The target is a DUF6907 domain-containing protein from Streptomyces.

Target sequence: MTETSLPRPECPQWCATDHEPEMPHAAEEGYLHVSAPYRVHLPSHPELDSDRQRDLTLDVVAMQRPGSAPEPARIELSLQGANSRTDESFAVIAGPLALDQALDQLRQAAAALETWRGLLESRPRGD

Starting nanobody, numbered sequentially along the chain: QVQLVESGGGLVQPGRSLRLSCAASGYAFSKFAMAWYRQAPGKQRELVASISSRGTTSYADSVKGRFTISRDNGKNTVYLQMNSLKPEDTAVYYCNVGGRDYWGQGTQVTVSS

Folding the sequences together gives this model.
């Protein structure tokens, strides 16, 4: 069987992936382009969650199937456990309408947290 | 923050086995290919084995049939089972996760009588 040259990855400008480990598989599986991640570092509580890292990770992802240009990008959200055993879940944002909806929800979540600020600082006033 | 810790190396006689481990933390492990590389003194680093995100494996000709790469996404760990070790396998072994250009100290494997 004559082997042909494997196609090179066609990295989008935002791709931060070194594709060398993928190259042996690229003829059948293509390449996955992944941006540098943005990590939302949430504080850990020493007693309540000392064993778990609470990072929300966001990155941009695009699949490049064998012989094709990269497909449209999507945003993926994932959670990392404190011991880094697995990615626990993904949320996927594909397209500008989904992004608008996600931003609206995140803004509302931030507002809800601010509304609850007093509950974390307050103590019952028996006086 | 991403951390990679290689372990499992040692001094062994020819024909023996070792299992190397690489544990990754702070990282979305399941979407990336993983690889083991090795570098002997005075030589270039070479790819030894790789495993795709879908579990498909590939090996350098010099280790095919003797080495097995595997991954456990539940433990965020990639392994290299090295059987029938030869003196030519002597090197520092490094793992690479997700195509990141991070090279820690690695783990030394020495195969000698």
């Amino acid at each position: 069987m004559t082997e042909t040259s494997l196609p090179r990855p066609e990295c989008p400008q935002w791709c931060a992936t070194d594709h060398e480990p993928e190259m042996p598989h690229a003829a059948e599986e293509g390449y996955l382009h992944v941006s540098a991640p943005y990590r939302v570092h949430l504080p850990s509580h020493p007693e309540l969650d000392s064993d778990r890292q609470r990072d929300l990770t966001l990155d941009v992802v695009a699949m490049q199937r064998p012989g094709s240009a990269p497909e449209p990008a999507r945003i993926e959200l994932s959670l990392q456990g404190a011991n880094s055993r697995t990615d626990e879940s993904f949320a996927v944002i594909a397209g500008p309408l989904a992004l608008d909806q996600a931003l609206d929800q995140l803004r509302q979540a931030a507002a809800a947290l601010e509304t609850w600020r007093g509950l974390l600082e307050s103590r019952p006033r028996g006086d | 923050q991403v951390q990679l810790v290689e372990s499992g190396g040692g001094l062994v006689q020819p024909g023996r086995s070792l299992r190397l481990s690489c544990a990754a933390s702070g990282y979305a492990f399941s979407k990336f290919a993983m690889a083991w590389y090795r570098q002997a003194p005075g030589k270039q680093r070479e790819l030894v084995a790789s495993i795709s995100s879908r579990g498909t494996t590939s090996y350098a000709d010099s280790v095919k049939g003797r080495f097995t790469i595997s991954r456990d996404n539940g433990k965020n760990t990639v392994y290299l089972q090295m059987n029938s070790l030869k003196p030519e396998d002597t090197a520092v072994y490094y793992c690479n996760v997700g195509g990141r250009d991070y090279w820690g100290q690695g783990t030394q494997v020495t195969v000698s009588s």

All structures here are modeled, so every effect on binding is a prediction, not a measurement.

## Trial 1: Arg54

What does p.Arg54Gly do in the binder's CDR2?

Result: The variant ranks worse than the starting design, which remains the incumbent. Arg54 rests against target Glu29, whereas the glycine variant cannot be placed reliably. Losing a long, positive side chain beside an acid may be responsible.

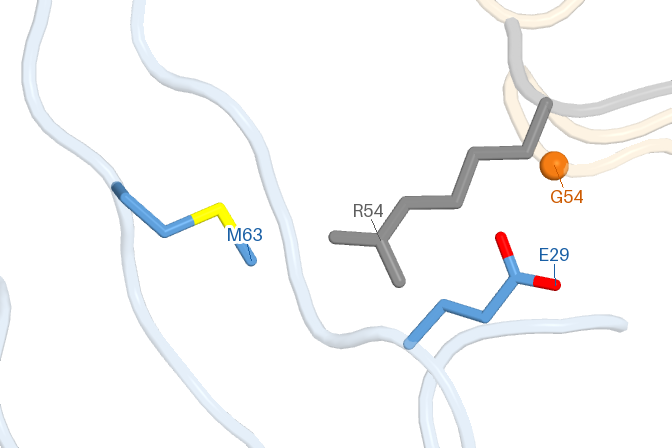
p.Arg54Gly near target Glu29 and Met63, with the old side chain gray, the new orange and target residues blue. Each close-up shows one of several predicted models, with close polar atoms joined by dashes; the text goes by what most predictions agree on, which may be fewer bonds.

## Trial 2: Arg100

How does p.Arg100Ser fare in CDR3?

Result: It underperforms badly in silico. Arg100 only grazes target Ala16, Ala36 and Pro37, yet serine leaves the binding arrangement uncertain. Such faint contacts do not explain so large a loss.

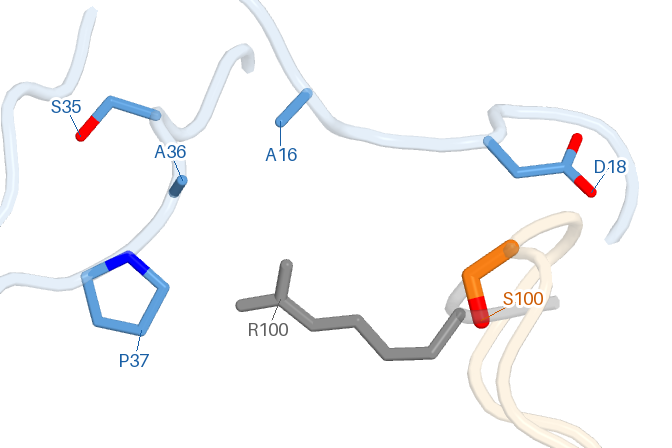
p.Arg100Ser overlaid on the earlier pose, near target Ala16, Ala36 and Pro37.

## Trial 3: Asn96

What follows from p.Asn96Lys, at the base of CDR3?

Result: The predicted effect is positive, and this becomes the incumbent. Asn96 hardly reaches target Pro21. Lys96 lies against both Pro21 and Asp18 and forms a salt bridge with the latter. Its length and charge probably let it engage an acid that asparagine misses.

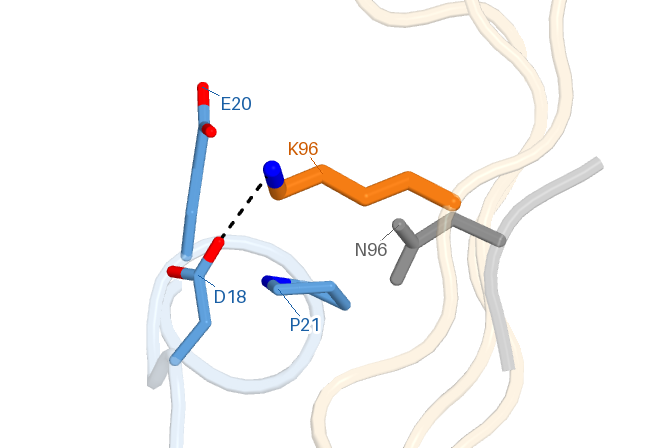
p.Asn96Lys with target Asp18, Glu20 and Pro21.

## Trial 4: Ser52

What happens with p.Ser52Val in CDR2?

Result: The calculation strongly disfavors it. Ser52 sits against target His25 and hydrogen-bonds to Glu29, both in helical segments. No dependable complex emerges with valine, which is branched and lacks the hydroxyl that this bond presumably needs.

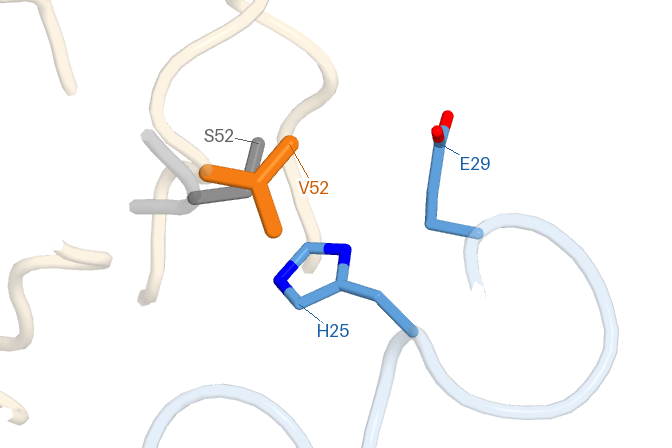
p.Ser52Val with target His25 and Glu29.

## Trial 5: Ala33 and Thr57

How does p.Ala33Phe + p.Thr57Gln, spanning CDR1 and CDR2, compare?

Result: The pair ranks far worse, with no trustworthy pose. In the incumbent, Ala33 nestles against target Pro21 and Glu22, while Thr57 only brushes His25. A phenyl ring could crowd the space a methyl group fills, but neither substitution can be blamed individually.

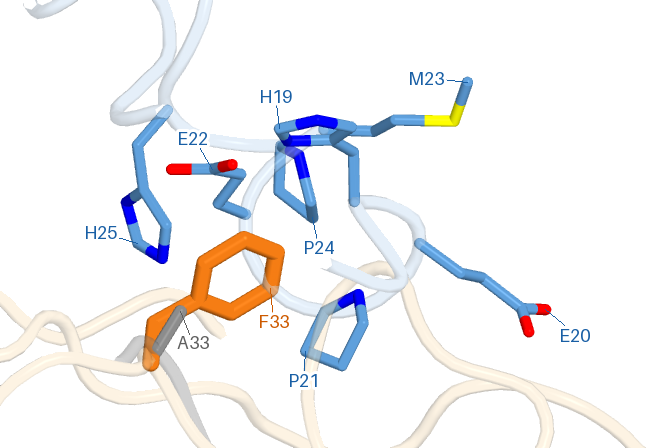
p.Ala33Phe overlaid on the earlier pose, near target Pro21, Glu22 and His25.

## Trial 6: Ser52

What about p.Ser52Pro?

Result: Proline underperforms the incumbent in silico. It keeps serine's contact with target His25 but not the hydrogen bond to Glu29, and binder Arg54 also comes away from Glu29. With no donor to offer, proline seems to loosen the loop's hold on that acid.

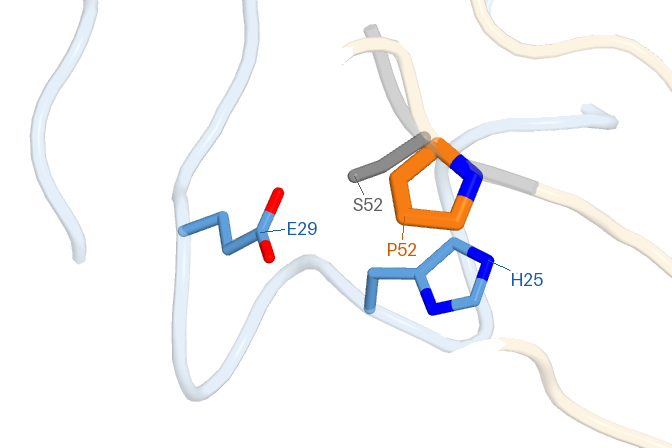
p.Ser52Pro with target His25 and Glu29.

## Trial 7: Ser50

What does p.Ser50His do at the start of CDR2?

Result: The predicted effect is strongly negative. Ser50 hydrogen-bonds to target His25, and the variant's position on the target is unresolved. Histidine can form hydrogen bonds too, but its ring may be too large here.

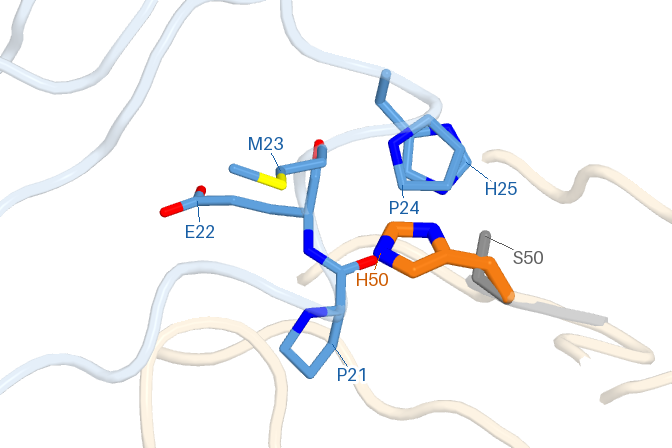
p.Ser50His overlaid on the earlier pose, near target Pro21, Pro24 and His25.

## Trial 8: Ser50

And p.Ser50Val at the same position?

Result: It too ranks far worse and yields no reliable complex. Valine is smaller than histidine but cannot reproduce serine's bond to target His25. Together, the two trials suggest a need for both small size and polarity.

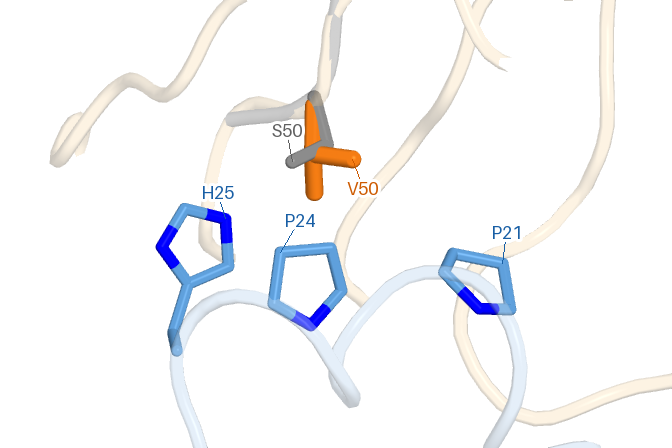
p.Ser50Val overlaid on the earlier pose, near target Pro21, Pro24 and His25.

## Trial 9: Gly98

How does CDR3 respond to p.Gly98Ile?

Result: The variant is heavily disfavored by the calculation, and its pose is uncertain. The backbone of Gly98 hydrogen-bonds to that of target Asp18. Such a close approach may depend on glycine's flexibility or its lack of a side chain.

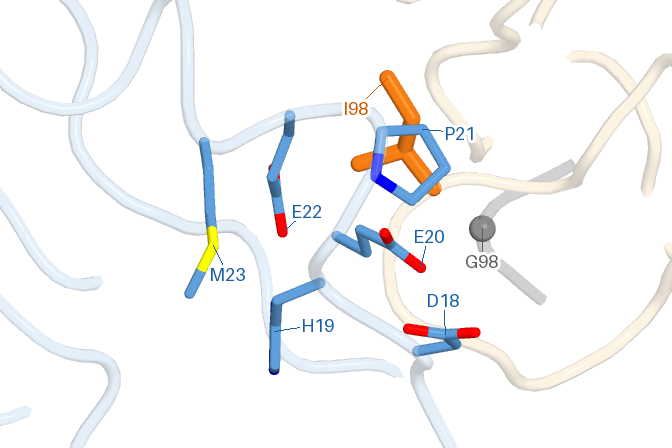
p.Gly98Ile overlaid on the earlier pose, near target Asp18, Pro21 and Glu22.

## Trial 10: Ser52

Where does p.Ser52Tyr rank?

Result: It ranks far below the incumbent. Tyrosine contacts target Glu22, His25 and Glu29, but serine's hydrogen bond to Glu29 disappears, as does binder Arg54's contact with that acid. The ring apparently holds its hydroxyl too far out, and the added surface does not compensate.

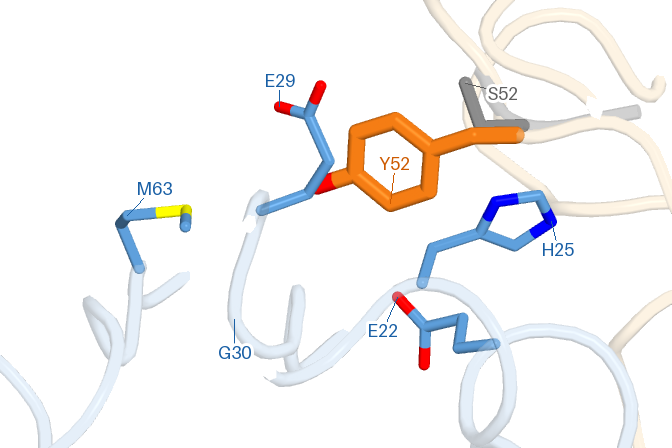
p.Ser52Tyr with target Glu22, His25 and Glu29.

## Trial 11: Gly98

What is the effect of p.Gly98Phe?

Result: Phenylalanine underperforms by a wide margin in silico, and no convincing pose is found. As with isoleucine, a bulky side chain plausibly disrupts the backbone pairing that glycine makes with target Asp18.

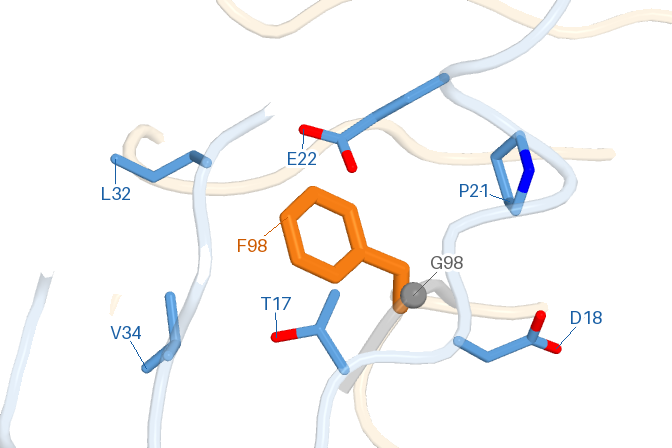
p.Gly98Phe with target Asp18, Pro21, Leu32 and Val34.

## Trial 12: Tyr27

What does p.Tyr27Ile bring to CDR1?

Result: The calculation favors it, making it the new incumbent. Tyr27 by now only skims target Gln80, on a strand, whereas Ile27 hydrogen-bonds to it through the backbone. Elsewhere, binder Ser50 gains contact with target Pro21 and binder Lys96 loses it. Because the bond uses the backbone, isoleucine may help indirectly, by changing how the loop sits.

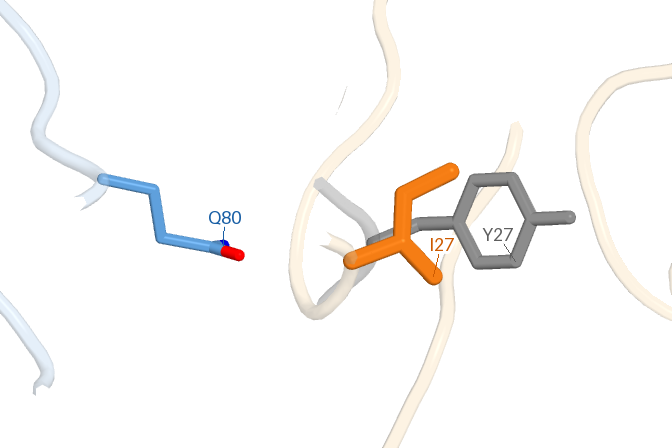
p.Tyr27Ile with target Gln80.

## Trial 13: Ser52

How does p.Ser52Asn fare?

Result: Its predicted effect is negative. Asparagine stays against target His25, but positions 52 and 56 both lose their hydrogen bonds to Glu29. A new salt bridge from binder Arg54 to Glu29 and a backbone bond from binder Phe29 to target Asp87 evidently fall short of replacing them. Polarity alone seems insufficient at 52.

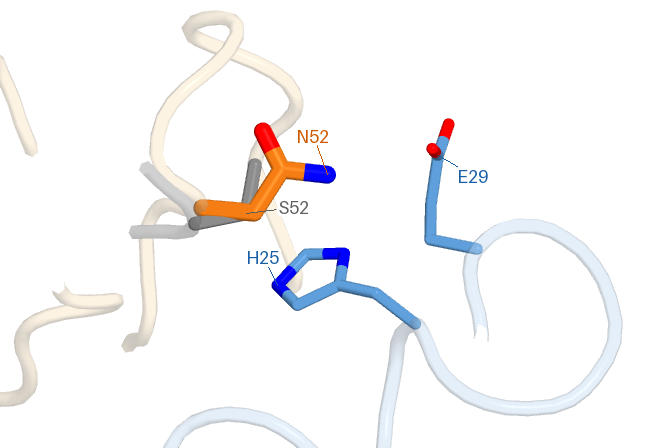
p.Ser52Asn with target His25 and Glu29.

## Trial 14: Thr56 and Gly99

What comes of p.Thr56Ser + p.Gly99Tyr, in CDR2 and CDR3?

Result: The pair outperforms the incumbent in silico and replaces it. Ser56 keeps threonine's hydrogen bond to target Glu29 but gives up contact with His25. Gly99 barely meets target residues 16 to 18, while Tyr99 lies against Ala16 and Ala36, two loop residues whose methyl groups suit a ring.

Binder Ser50 trades packing on target Pro21 for a hydrogen bond to its backbone. Binder Tyr37 loses a hydrogen bond to target Glu20, and binder Ser58 leaves target Pro24. The tyrosine's new packing is a plausible source of the gain, but neither substitution is tested alone.

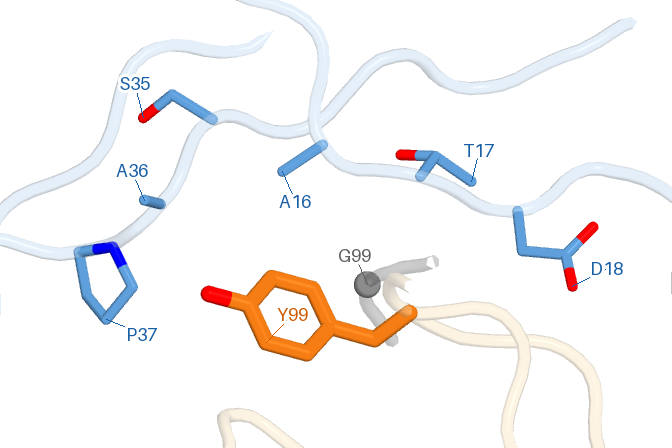
p.Gly99Tyr with target Ala16, Asp18 and Ala36.

## Trial 15: Lys31 and Thr57

How does p.Lys31Phe + p.Thr57Gln, in CDR1 and CDR2, compare?

Result: This combination ranks worse. Lys31 lies against the target's strands at Val34 and Asp59, forming salt bridges with Asp59 and Glu76. Phe31 touches all three, plus Leu32 and Val61, but cannot pair with the acids. Position 57 remains marginal to target His25 with either residue. The lost salt bridges are the likelier cause, though Gln57 cannot be ruled out.

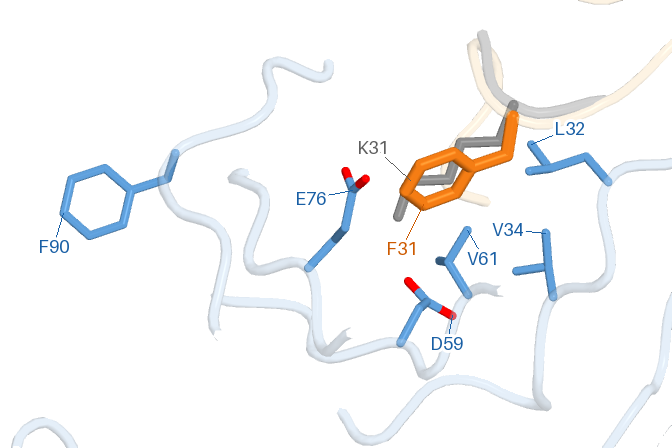
p.Lys31Phe with target Leu32, Val34, Asp59, Val61 and Glu76.

## Trial 16: Tyr99

What does p.Tyr99Lys do in CDR3?

Result: The calculation disfavors it sharply. Tyrosine's packing on target Ala16 and Ala36 gives way to a positive charge near target Arg39. Binder Lys31 also loses contact with target Val34, and binder Arg100 loses a backbone hydrogen bond to Ala16. Repulsion and lost packing probably both contribute, so lysine's value depends on its neighbors.

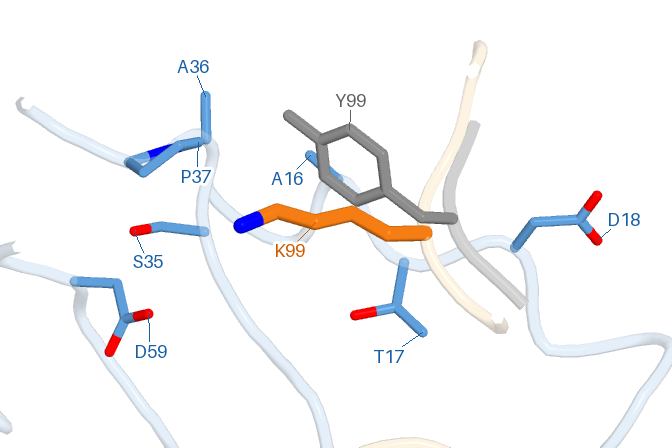
p.Tyr99Lys with target Ala16, Ala36 and Asp59.

## Trial 17: Ser56 and Gly98

What happens with p.Ser56Tyr + p.Gly98Trp?

Result: The predicted effect is severely negative, and the binder cannot be positioned with confidence. In the incumbent, Ser56 hydrogen-bonds to target Glu29 and Gly98 to the backbone of Asp18. Earlier bulky residues at 98 make tryptophan a suspect, but the contribution of Tyr56 is unknown.

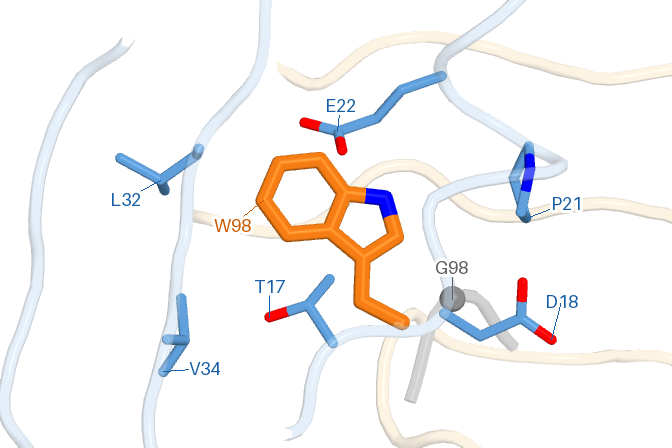
p.Gly98Trp with target Asp18, Pro21, Leu32 and Val34.

## Trial 18: Arg100

How does p.Arg100Lys fare?

Result: The ranking is essentially unchanged, and the incumbent stays. Arg100 now rests on target Ala16 and shares a backbone hydrogen bond with it, and lysine preserves both contacts. Set beside the earlier serine result, this suggests that length or positive charge matters more than arginine's particular tip.

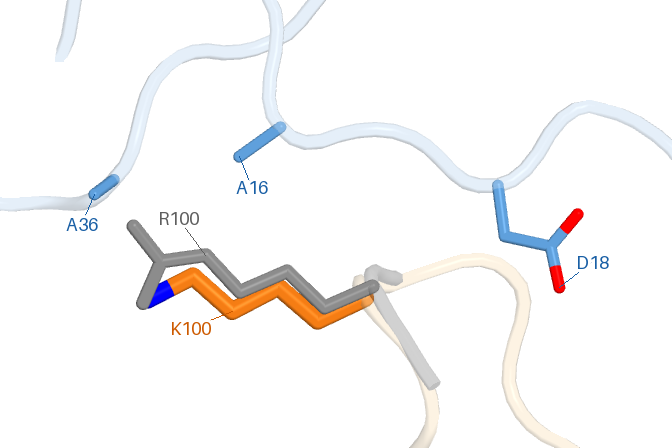
p.Arg100Lys with target Ala16, Asp18 and Ala36.

## The resulting design

The best design carries p.Tyr27Ile + p.Thr56Ser + p.Asn96Lys + p.Gly99Tyr. It ranks far better than the start, with moderate confidence in its predicted interface.

Final sequence: QVQLVESGGGLVQPGRSLRLSCAASGIAFSKFAMAWYRQAPGKQRELVASISSRGSTSYADSVKGRFTISRDNGKNTVYLQMNSLKPEDTAVYYCKVGYRDYWGQGTQVTVSS

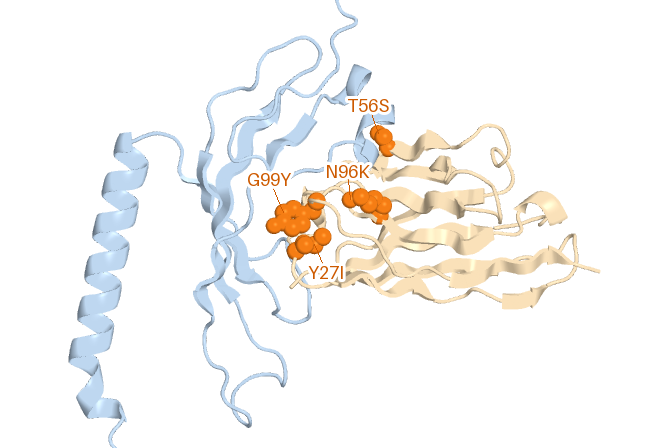
The final complex, with the target pale blue, the binder pale orange and the substituted side chains as orange spheres.

## What does this target want from a binder?

The predictions favor positive charges placed beside target acids: binder Lys31 at Asp59 and Glu76, and Lys96 at Asp18. Arg54 against Glu29 is preferred to glycine, despite lying near target Arg65.

Along the target's helical stretch, they favor small residues. Binder Ser50 hydrogen-bonds to His25 and the Pro21 backbone, while Ser52 and Ser56 bond to Glu29. Binder Ala33 and Ala35 rest on Pro21, with Tyr37 against Glu20.

In CDR3, the models favor glycine at 98 for backbone pairing with target Asp18, tyrosine over lysine at 99 against Ala16 and Ala36, and arginine or lysine at 100. In CDR1, isoleucine is preferred to tyrosine at 27, and Phe32 covers target Val34.

The calculations argue against replacing Ser50 or Ser52, adding bulk at 98, shortening 100 to serine, or bringing a positive charge near target Arg39. Aromatic residues at 31, 33 and 56 are also suspect, though each is tried only alongside another substitution. Extra contact surface appears a poor exchange for a well-placed hydrogen bond or salt bridge.